# Reading a nanobody interface with Hit family protein 1

The starting design is a nanobody that sits against helices and loops of Hit family protein 1 from Penicillium. All structures and binding outcomes here are computed, and no experiment supports them.

Target: MPLTPGHVLVAPRRHYEMLGDMGVQAGQEMGKWLPIISRVVTKTIFGEDPDRHWNVVQNNGARAAQVVPHVHFHIIPRPQTEGVHKPGFAMFGRGQRSELDDDEGEELSRAMRAELVQEIKRIHREEGIDLSADLVDRGKL

Starting nanobody: DVQLQESGGGLVQAGGSLRLSCAASGSTEPPLIWGWWRQAPGKEREFVARILLRKYIQLADSVKGRFTISIDSAENTLALQMNRLKPEDTAVYYCFALIDDEYWGQGTQVTVSS

A model of the two together, with the target as the first chain:
């Protein structure tokens, strides 16, 4: 249930209640995926706009607003408000947030998955790391 | 297989208008992202305009107020209406679509004379 269009969750496959419960290897894996998913989300939402802003938020404990007792990272696009204009991008302007219906939410997810496939290809080509098997294991392809 | 075919390029005097079209064939799925990039001689390909999910429009700052992007769903074509053209708009214009993969057209030349 995204708070804004393009809001995604990234979570480890194994259960950890709080960030501090994760071992070094799980932390390294999460650290790998957070930049990748951030690039995919921001490219999909903002396209070629160089003014790309987003949050990565992870909460630990009820007083820190953790509702579900599992580690998960929120990646939250922050488009410009109406008071700070970038011509040609009005999708998420102040006071006129675009609410996605179920069909639009599914199409946006497909767009992000398609962009993820392209990013995995870019990483293989430019960094020499083949992550395509990880996509199959995650059941998103 | 997916093909994108641009049309509507040509020679026009500064201040004039052109309308580019891009016909998509070979896919029953509509593009998730559909847009226009351009490449001027000696320069990198640069973004011009796109539509996300057939609804959310983004234009490059350099063309805002002059260019309009739209989709004709009945004809499955993407259009770029270019008004008040300047010599700096001279470039090859490429249609781009993200469907299941990235697809590019062959490009159409736009030349704006002073």
């Amino acid at each position: 249930m995204p708070l804004t269009p393009g809001h995604v969750l990234v979570a480890p496959r194994r259960h950890y209640e709080m960030l501090g419960d994760m071992g070094v290897q799980a932390g390294q894996e999460m650290g790998k995926w957070l930049p990748i998913i951030s690039r995919v989300v921001t490219k999909t939402i903002f396209g070629e706009d160089p003014d790309r802003h987003w949050n990565v938020v992870q909460n630990n404990g009820a007083r820190a607003a953790q509702v579900v007792p599992h580690v998960h990272f929120h990646i939250i696009p922050r488009p410009q408000t109406e008071g700070v204009h970038k011509p040609g991008f009005a999708m998420f302007g102040r006071g006129q947030r675009s609410e996605l219906d179920d069909d639009e939410g599914e199409e946006l997810s497909r767009a992000m998955r398609a962009e993820l496939v392209q990013e995995i290809k870019r990483i293989h080509r430019e960094e020499g790391i083949d992550l395509s098997a990880d996509l199959v294991d995650r059941g998103k392809l | 297989d997916v093909q994108l075919q641009e049309s509507g390029g040509g020679l026009v005097q500064a201040g004039g208008s052109l309308r580019l079209s891009c016909a998509a064939s070979g896919s029953t799925e509509p593009p998730l992202i559909w847009g226009w990039w351009r490449q001027a001689p000696g320069k990198e390909r640069e973004f011009v305009a796109r539509i996300l999910l057939r609804k959310y429009i983004q234009l490059a700052d350099s063309v805002k107020g002059r260019f309009t992007i739209s989709i004709d769903s009945a004809e499955n074509t993407l259009a770029l209406q270019m008004n008040r053209l300047k010599p700096e708009d001279t470039a090859v214009y490429y249609c781009f679509a993200l469907i299941d993969d990235e697809y590019w057209g062959q490009g159409t030349q736009v030349t704006v004379s002073s």

Numbering is sequential along each chain, without an antibody scheme. The binder's CDR2 hydrogen-bonds to the target's backbone at T44 to F46 and forms salt bridges with E104 and E107. CDR1 rests against the target's R110 and A111, while CDR3 reaches A114 to K121. Each mutant is compared with the baseline, the best design so far.

## L32V, Q58H, D101Q

Q: The binder's L32 touches the target's R110 and A111, Q58 hydrogen-bonds to the F46 and G88 backbone, and D101 bonds with Q118 and K121. What if all three change?

A: Predicted binding is far weaker, and no reliable pose emerges. Glutamine cannot keep the K121 salt bridge, which may contribute.

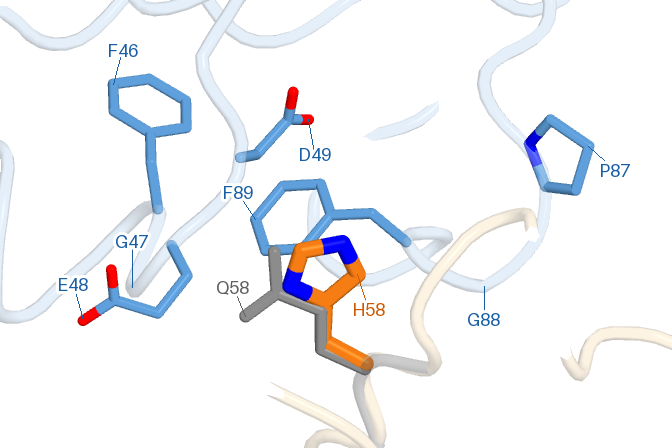
Q58H, overlaid on the earlier pose near the target's F46 and G88, with the old side chain gray, the new orange and target residues blue. The close-ups each come from a single predicted structure, whose polar contacts are dashed; the text goes by what most predictions agree on, which may be fewer bonds.

## T28D, L32Y, Q58N

Q: In the binder, T28 has no steady contact, L32 meets the target's R110 and A111, and Q58 bonds to target backbone. How do these substitutions fare?

A: Predicted binding is stronger, making this the baseline. Y32 extends to the target's E107 and A114, N58 only grazes F46 and F89, and D28 stays free. The ring's broader coverage may help, though no substitution is isolated.

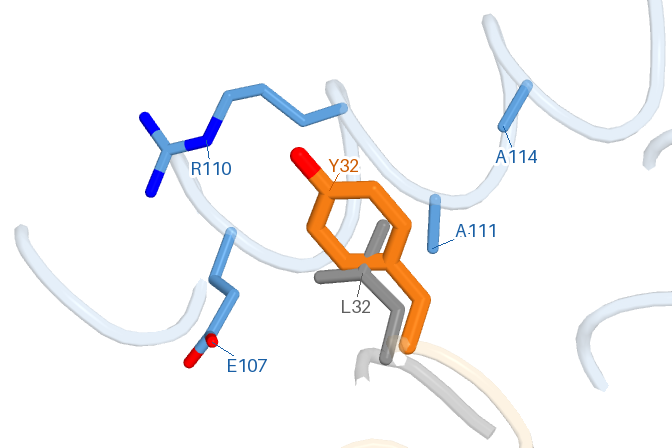
L32Y beside the target's E107, R110, A111 and A114.

## I99V, E102L

Q: In CDR3, I99 brushes the target's A114 and E102 lies against Q118. What follows from trimming one and neutralizing the other?

A: The mutant is predicted to bind more strongly and becomes the baseline. V99 and L102 touch those same partners only faintly, so contacts do not explain the gain.

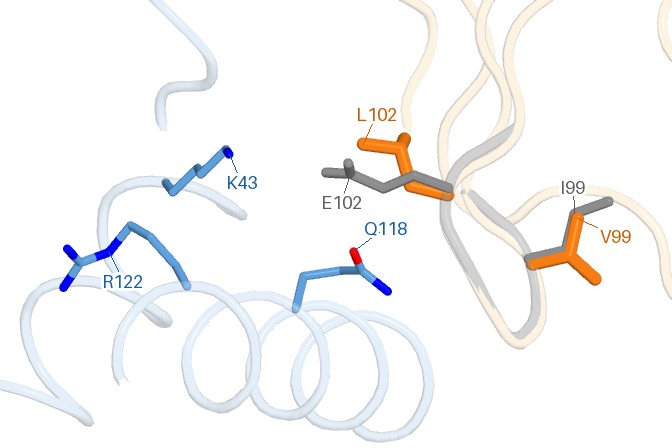
E102L and I99V with the target's K43, Q118 and R122.

## Y32K, R54N

Q: The binder's Y32 covers the target's R110, A111 and A114, and R54 pairs with E107. What do lysine and asparagine do?

A: Predicted binding is much weaker, with no trustworthy placement. Asparagine gives up the salt bridge and lysine puts a positive charge near the target's R110; either could hurt.

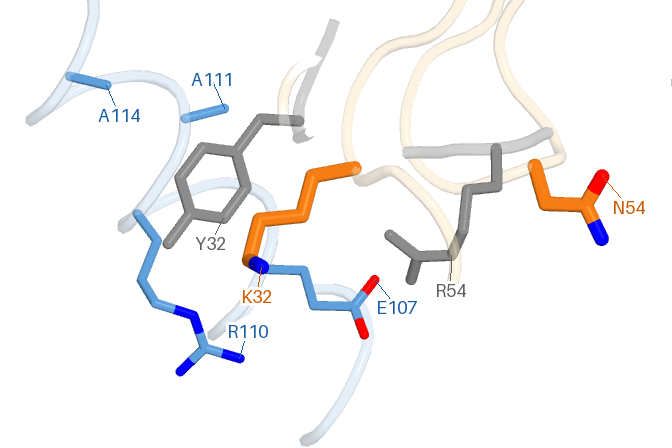
Y32K and R54N near the target's E107 and R110.

## L52W, L98I

Q: The binder's L52 touches the target's T44, and L98 lies along A114, E115 and Q118. How do other hydrophobic shapes compare?

A: They give far weaker predicted binding and an uncertain pose. Tryptophan may crowd the T44 region, or isoleucine's early branch may fit the helix poorly.

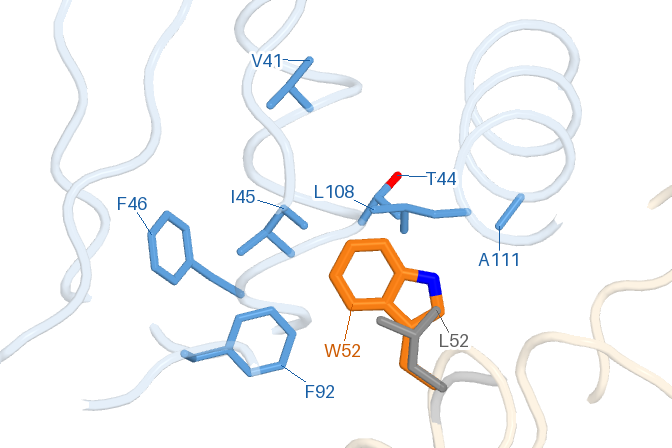
L52W overlaid on the earlier pose near the target's T44, I45 and L108.

## N58V, D101H

Q: The binder's N58 grazes the target's I45 and F46, while D101 holds Q118 and K121. What comes of valine and histidine?

A: Predicted binding is much weaker, and the pose is unresolved. Losing the negative charge opposite K121 is a plausible cause, though valine may share responsibility.

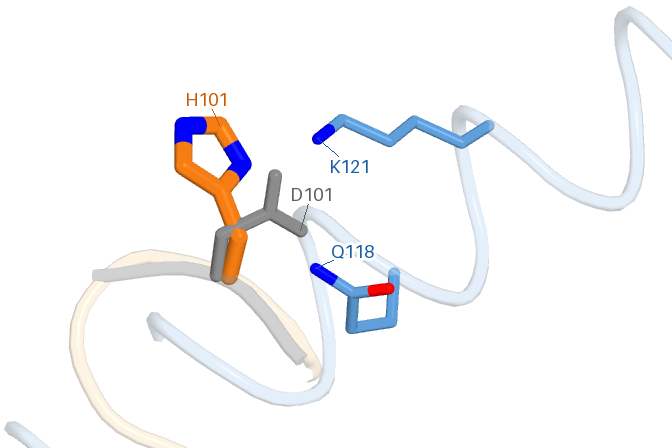
D101H overlaid on the earlier pose beside the target's Q118 and K121.

## I57Q, L102T

Q: The binder's I57 bonds backbone to backbone with the target's G88, and L102 skims Q118. What happens when both turn polar?

A: Predicted binding is weaker. Q57 keeps the backbone bond and T102 adds a hydrogen bond to Q118, so contacts leave the loss unexplained. An extra hydrogen bond guarantees nothing.

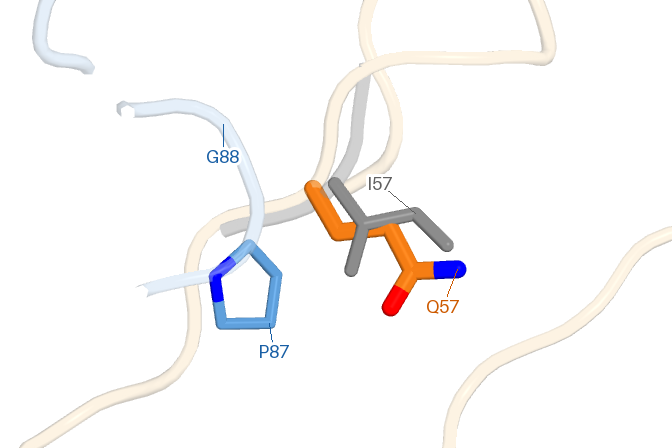
I57Q beside the target's P87 and G88.

## Y32W, D101H

Q: The binder's Y32 spans the target's R110, A111 and A114, and D101 bonds with Q118 and K121. What about tryptophan and histidine?

A: Far weaker binding is predicted, without a dependable pose. Both mutants with H101 fare similarly, which casts suspicion on histidine and leaves tryptophan's effect unknown.

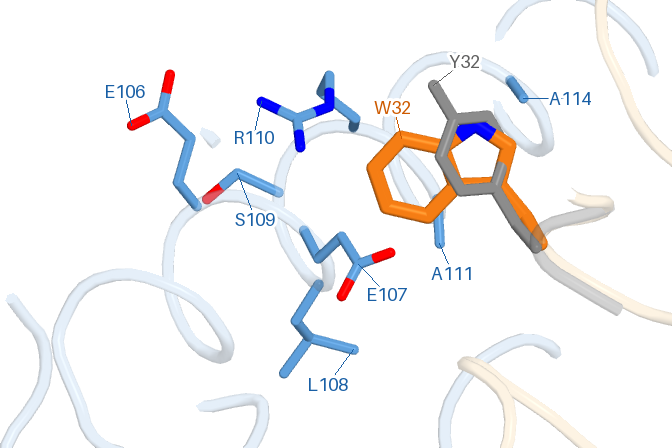
Y32W overlaid on the earlier pose near the target's E107, R110 and A111.

## Y32F, D101E

Q: Again the binder's Y32 faces the target's R110, A111 and A114, and D101 faces Q118 and K121. What if ring and charge are conserved?

A: Predicted binding is far weaker, and no convincing pose remains. Tyrosine's hydroxyl, aspartate's shorter reach, or both may matter.

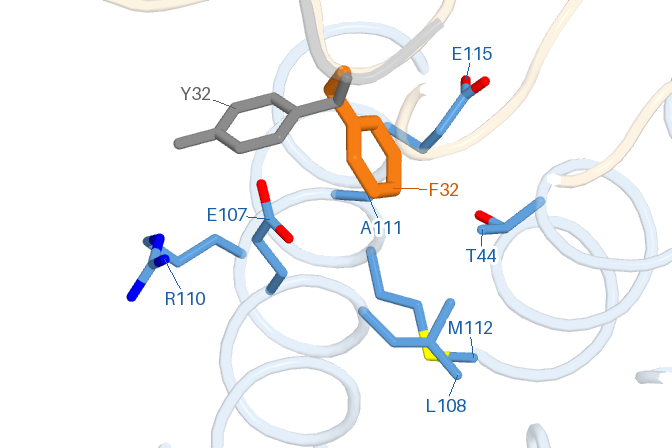
Y32F overlaid on the earlier pose near the target's E107, R110 and A111.

## L98Q, L102F

Q: The binder's L98 meets the target's A114, E115 and Q118, and L102 brushes Q118. How do an amide and a ring do?

A: This mutant has much weaker predicted binding and cannot be placed reliably. Glutamine may suit the nonpolar A114 less well, or phenylalanine may be too bulky.

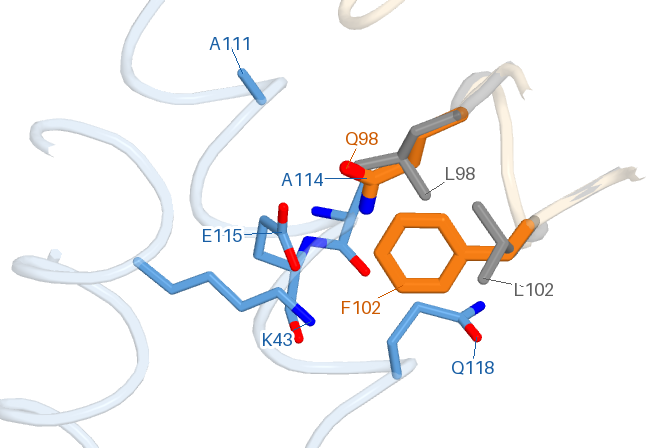
L98Q and L102F overlaid on the earlier pose near the target's A114, E115 and Q118.

## Y32P, W34F, L102K

Q: In the binder, Y32 covers the target's R110, A111 and A114, W34 has no steady partner, and L102 skims Q118. What does this combination do?

A: Predicted binding is far weaker. K102 settles against Q118 and F34 stays free, but P32 only grazes the helix. The binder's E29 nears the like-charged E107, and Y56 loses a hydrogen bond to the target's E104, suggesting disruption beyond the substituted sites.

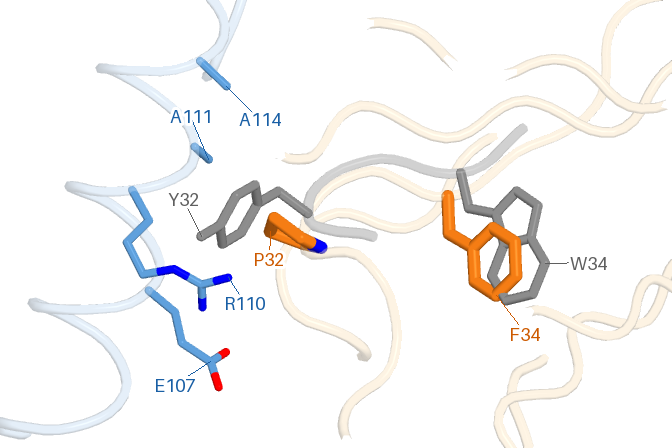
Y32P and W34F near the target's E107, R110, A111 and A114.

## Y32V, L53P

Q: The binder's Y32 rests on the target's R110, A111 and A114, and L53 on E107 and L108. What follows when both shrink?

A: Much weaker binding is predicted. Both new residues touch only lightly. Despite gains elsewhere, the binder's R54 loses its E107 salt bridge and Y56 its E104 hydrogen bond, perhaps because proline reshapes CDR2.

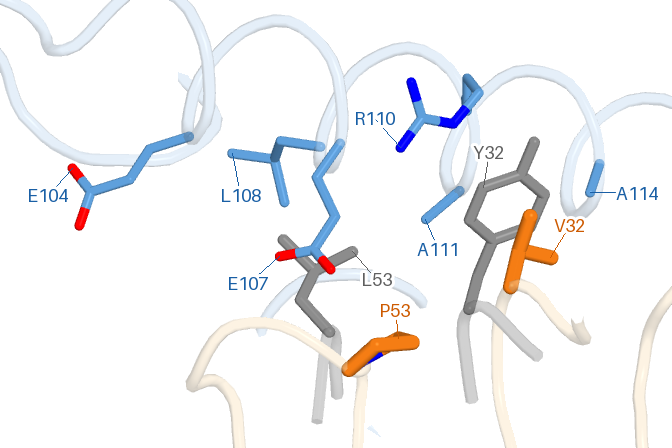
Y32V and L53P facing the target's E107, L108, R110 and A111.

## Y32I, Y56R, D101E

Q: The binder's Y32 covers the target's R110, A111 and A114, Y56 touches M91 and bonds to E104, and D101 holds Q118 and K121. What if all are replaced?

A: Predicted binding is far weaker, with the pose in doubt. Arginine could in principle pair with E104, but two packing rings are gone, and glutamate at 101 may again be too long.

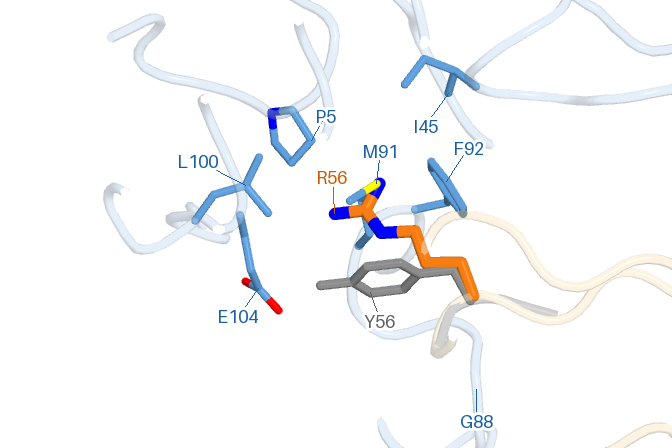
Y56R overlaid on the earlier pose near the target's P5, M91 and E104.

## P31I, L53I

Q: The binder's P31 has no steady contact, and L53 lies against the target's E107 and L108. What does isoleucine do at each?

A: Stronger predicted binding makes this the baseline. I31 stays free, while I53 also reaches the target's E104. The binder's I33 gains A111, and L52 gains I45 and L108. Removing proline or moving the branch at 53 may let the loops sit closer.

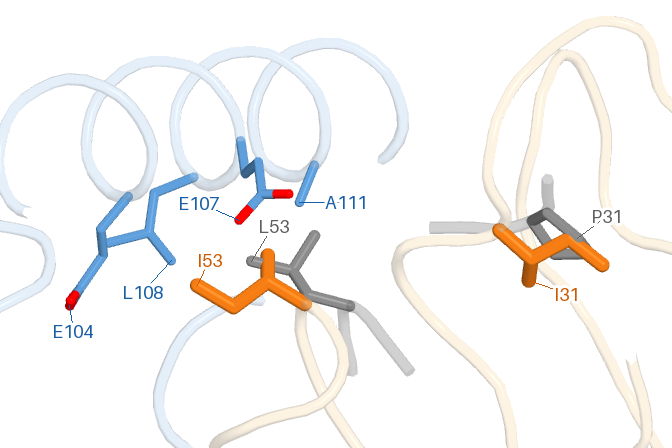
L53I and P31I with the target's E104, E107, L108 and A111.

## Y32A, N58K

Q: The binder's Y32 now touches the target's E107 and R110, and N58 skims I45 to G47 and F89. How do alanine and lysine fare?

A: Predicted binding is much weaker, and no credible pose appears. Alanine removes the ring's surface, while lysine may suit its largely nonpolar neighbors poorly.

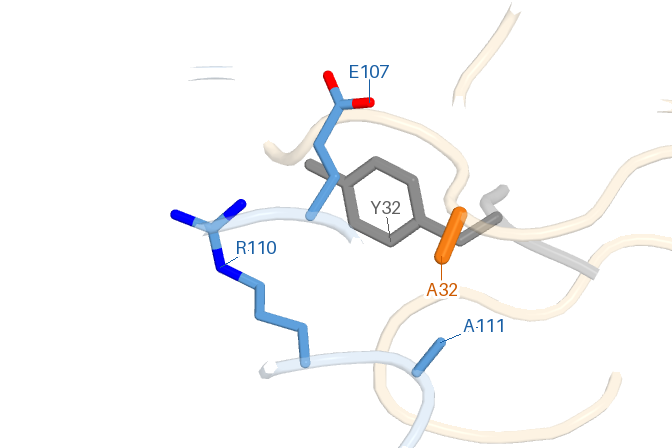
Y32A beside the target's E107, R110 and A111.

## E29Y, I33W

Q: The binder's E29 grazes the target's R110, and I33 meets A111 and E115. What happens with aromatics at both?

A: The prediction is far weaker binding, with no settled pose. Tryptophan may crowd the helix, or losing the acid near R110 may cost an attraction.

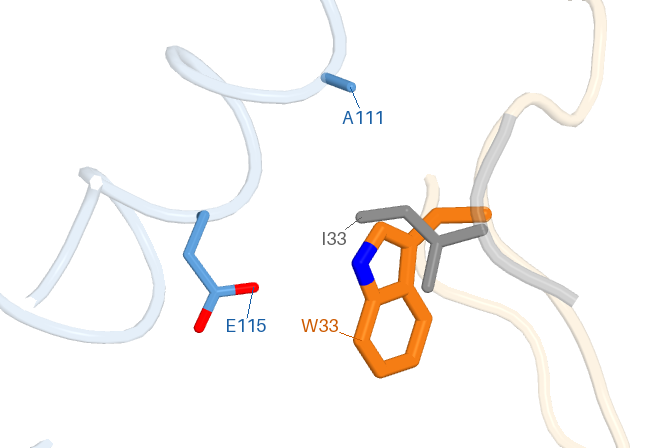
I33W beside the target's A111 and E115.

## What this target wants

The best design carries T28D, P31I, L32Y, L53I, Q58N, I99V and E102L. Its predicted binding is far stronger than the start's, with moderate confidence in the interface.

Final nanobody: DVQLQESGGGLVQAGGSLRLSCAASGSDEPIYIWGWWRQAPGKEREFVARILIRKYINLADSVKGRFTISIDSAENTLALQMNRLKPEDTAVYYCFALVDDLYWGQGTQVTVSS

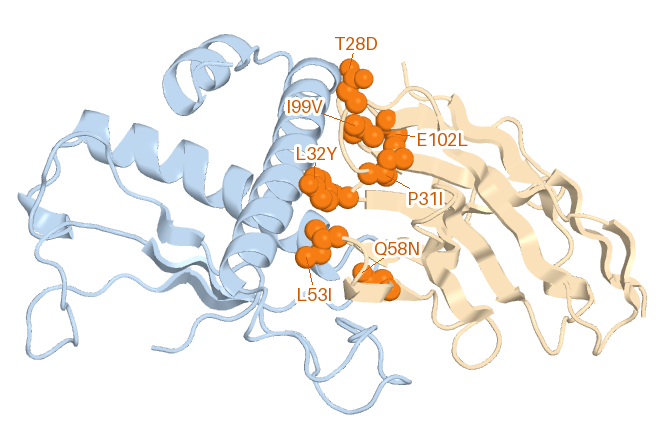
The final complex, target pale blue and binder pale orange, with side chains changed from the start as orange spheres.

Substitutions always came in groups, so preferences at single positions are inferences. The predictions favor tyrosine at binder position 32, against the target's E107 and R110, and medium aliphatic side chains at 33, 52, 53 and 98, against the helical surfaces around T44, L108, A111 and A114.

They also favor keeping the binder's polar anchors: R54 and K55 opposite the target's E107 and E104, Y56 bonded to E104, R50 on the K43 to I45 backbone, and the short acid D101 at Q118 and K121. The binder's framework W37 and F47 rest on the target's E48, though, like R50 and K55, they were never varied.

The predictions disfavor combinations that replace Y32 or D101, put tryptophan at 33 or 52, or introduce proline at 53.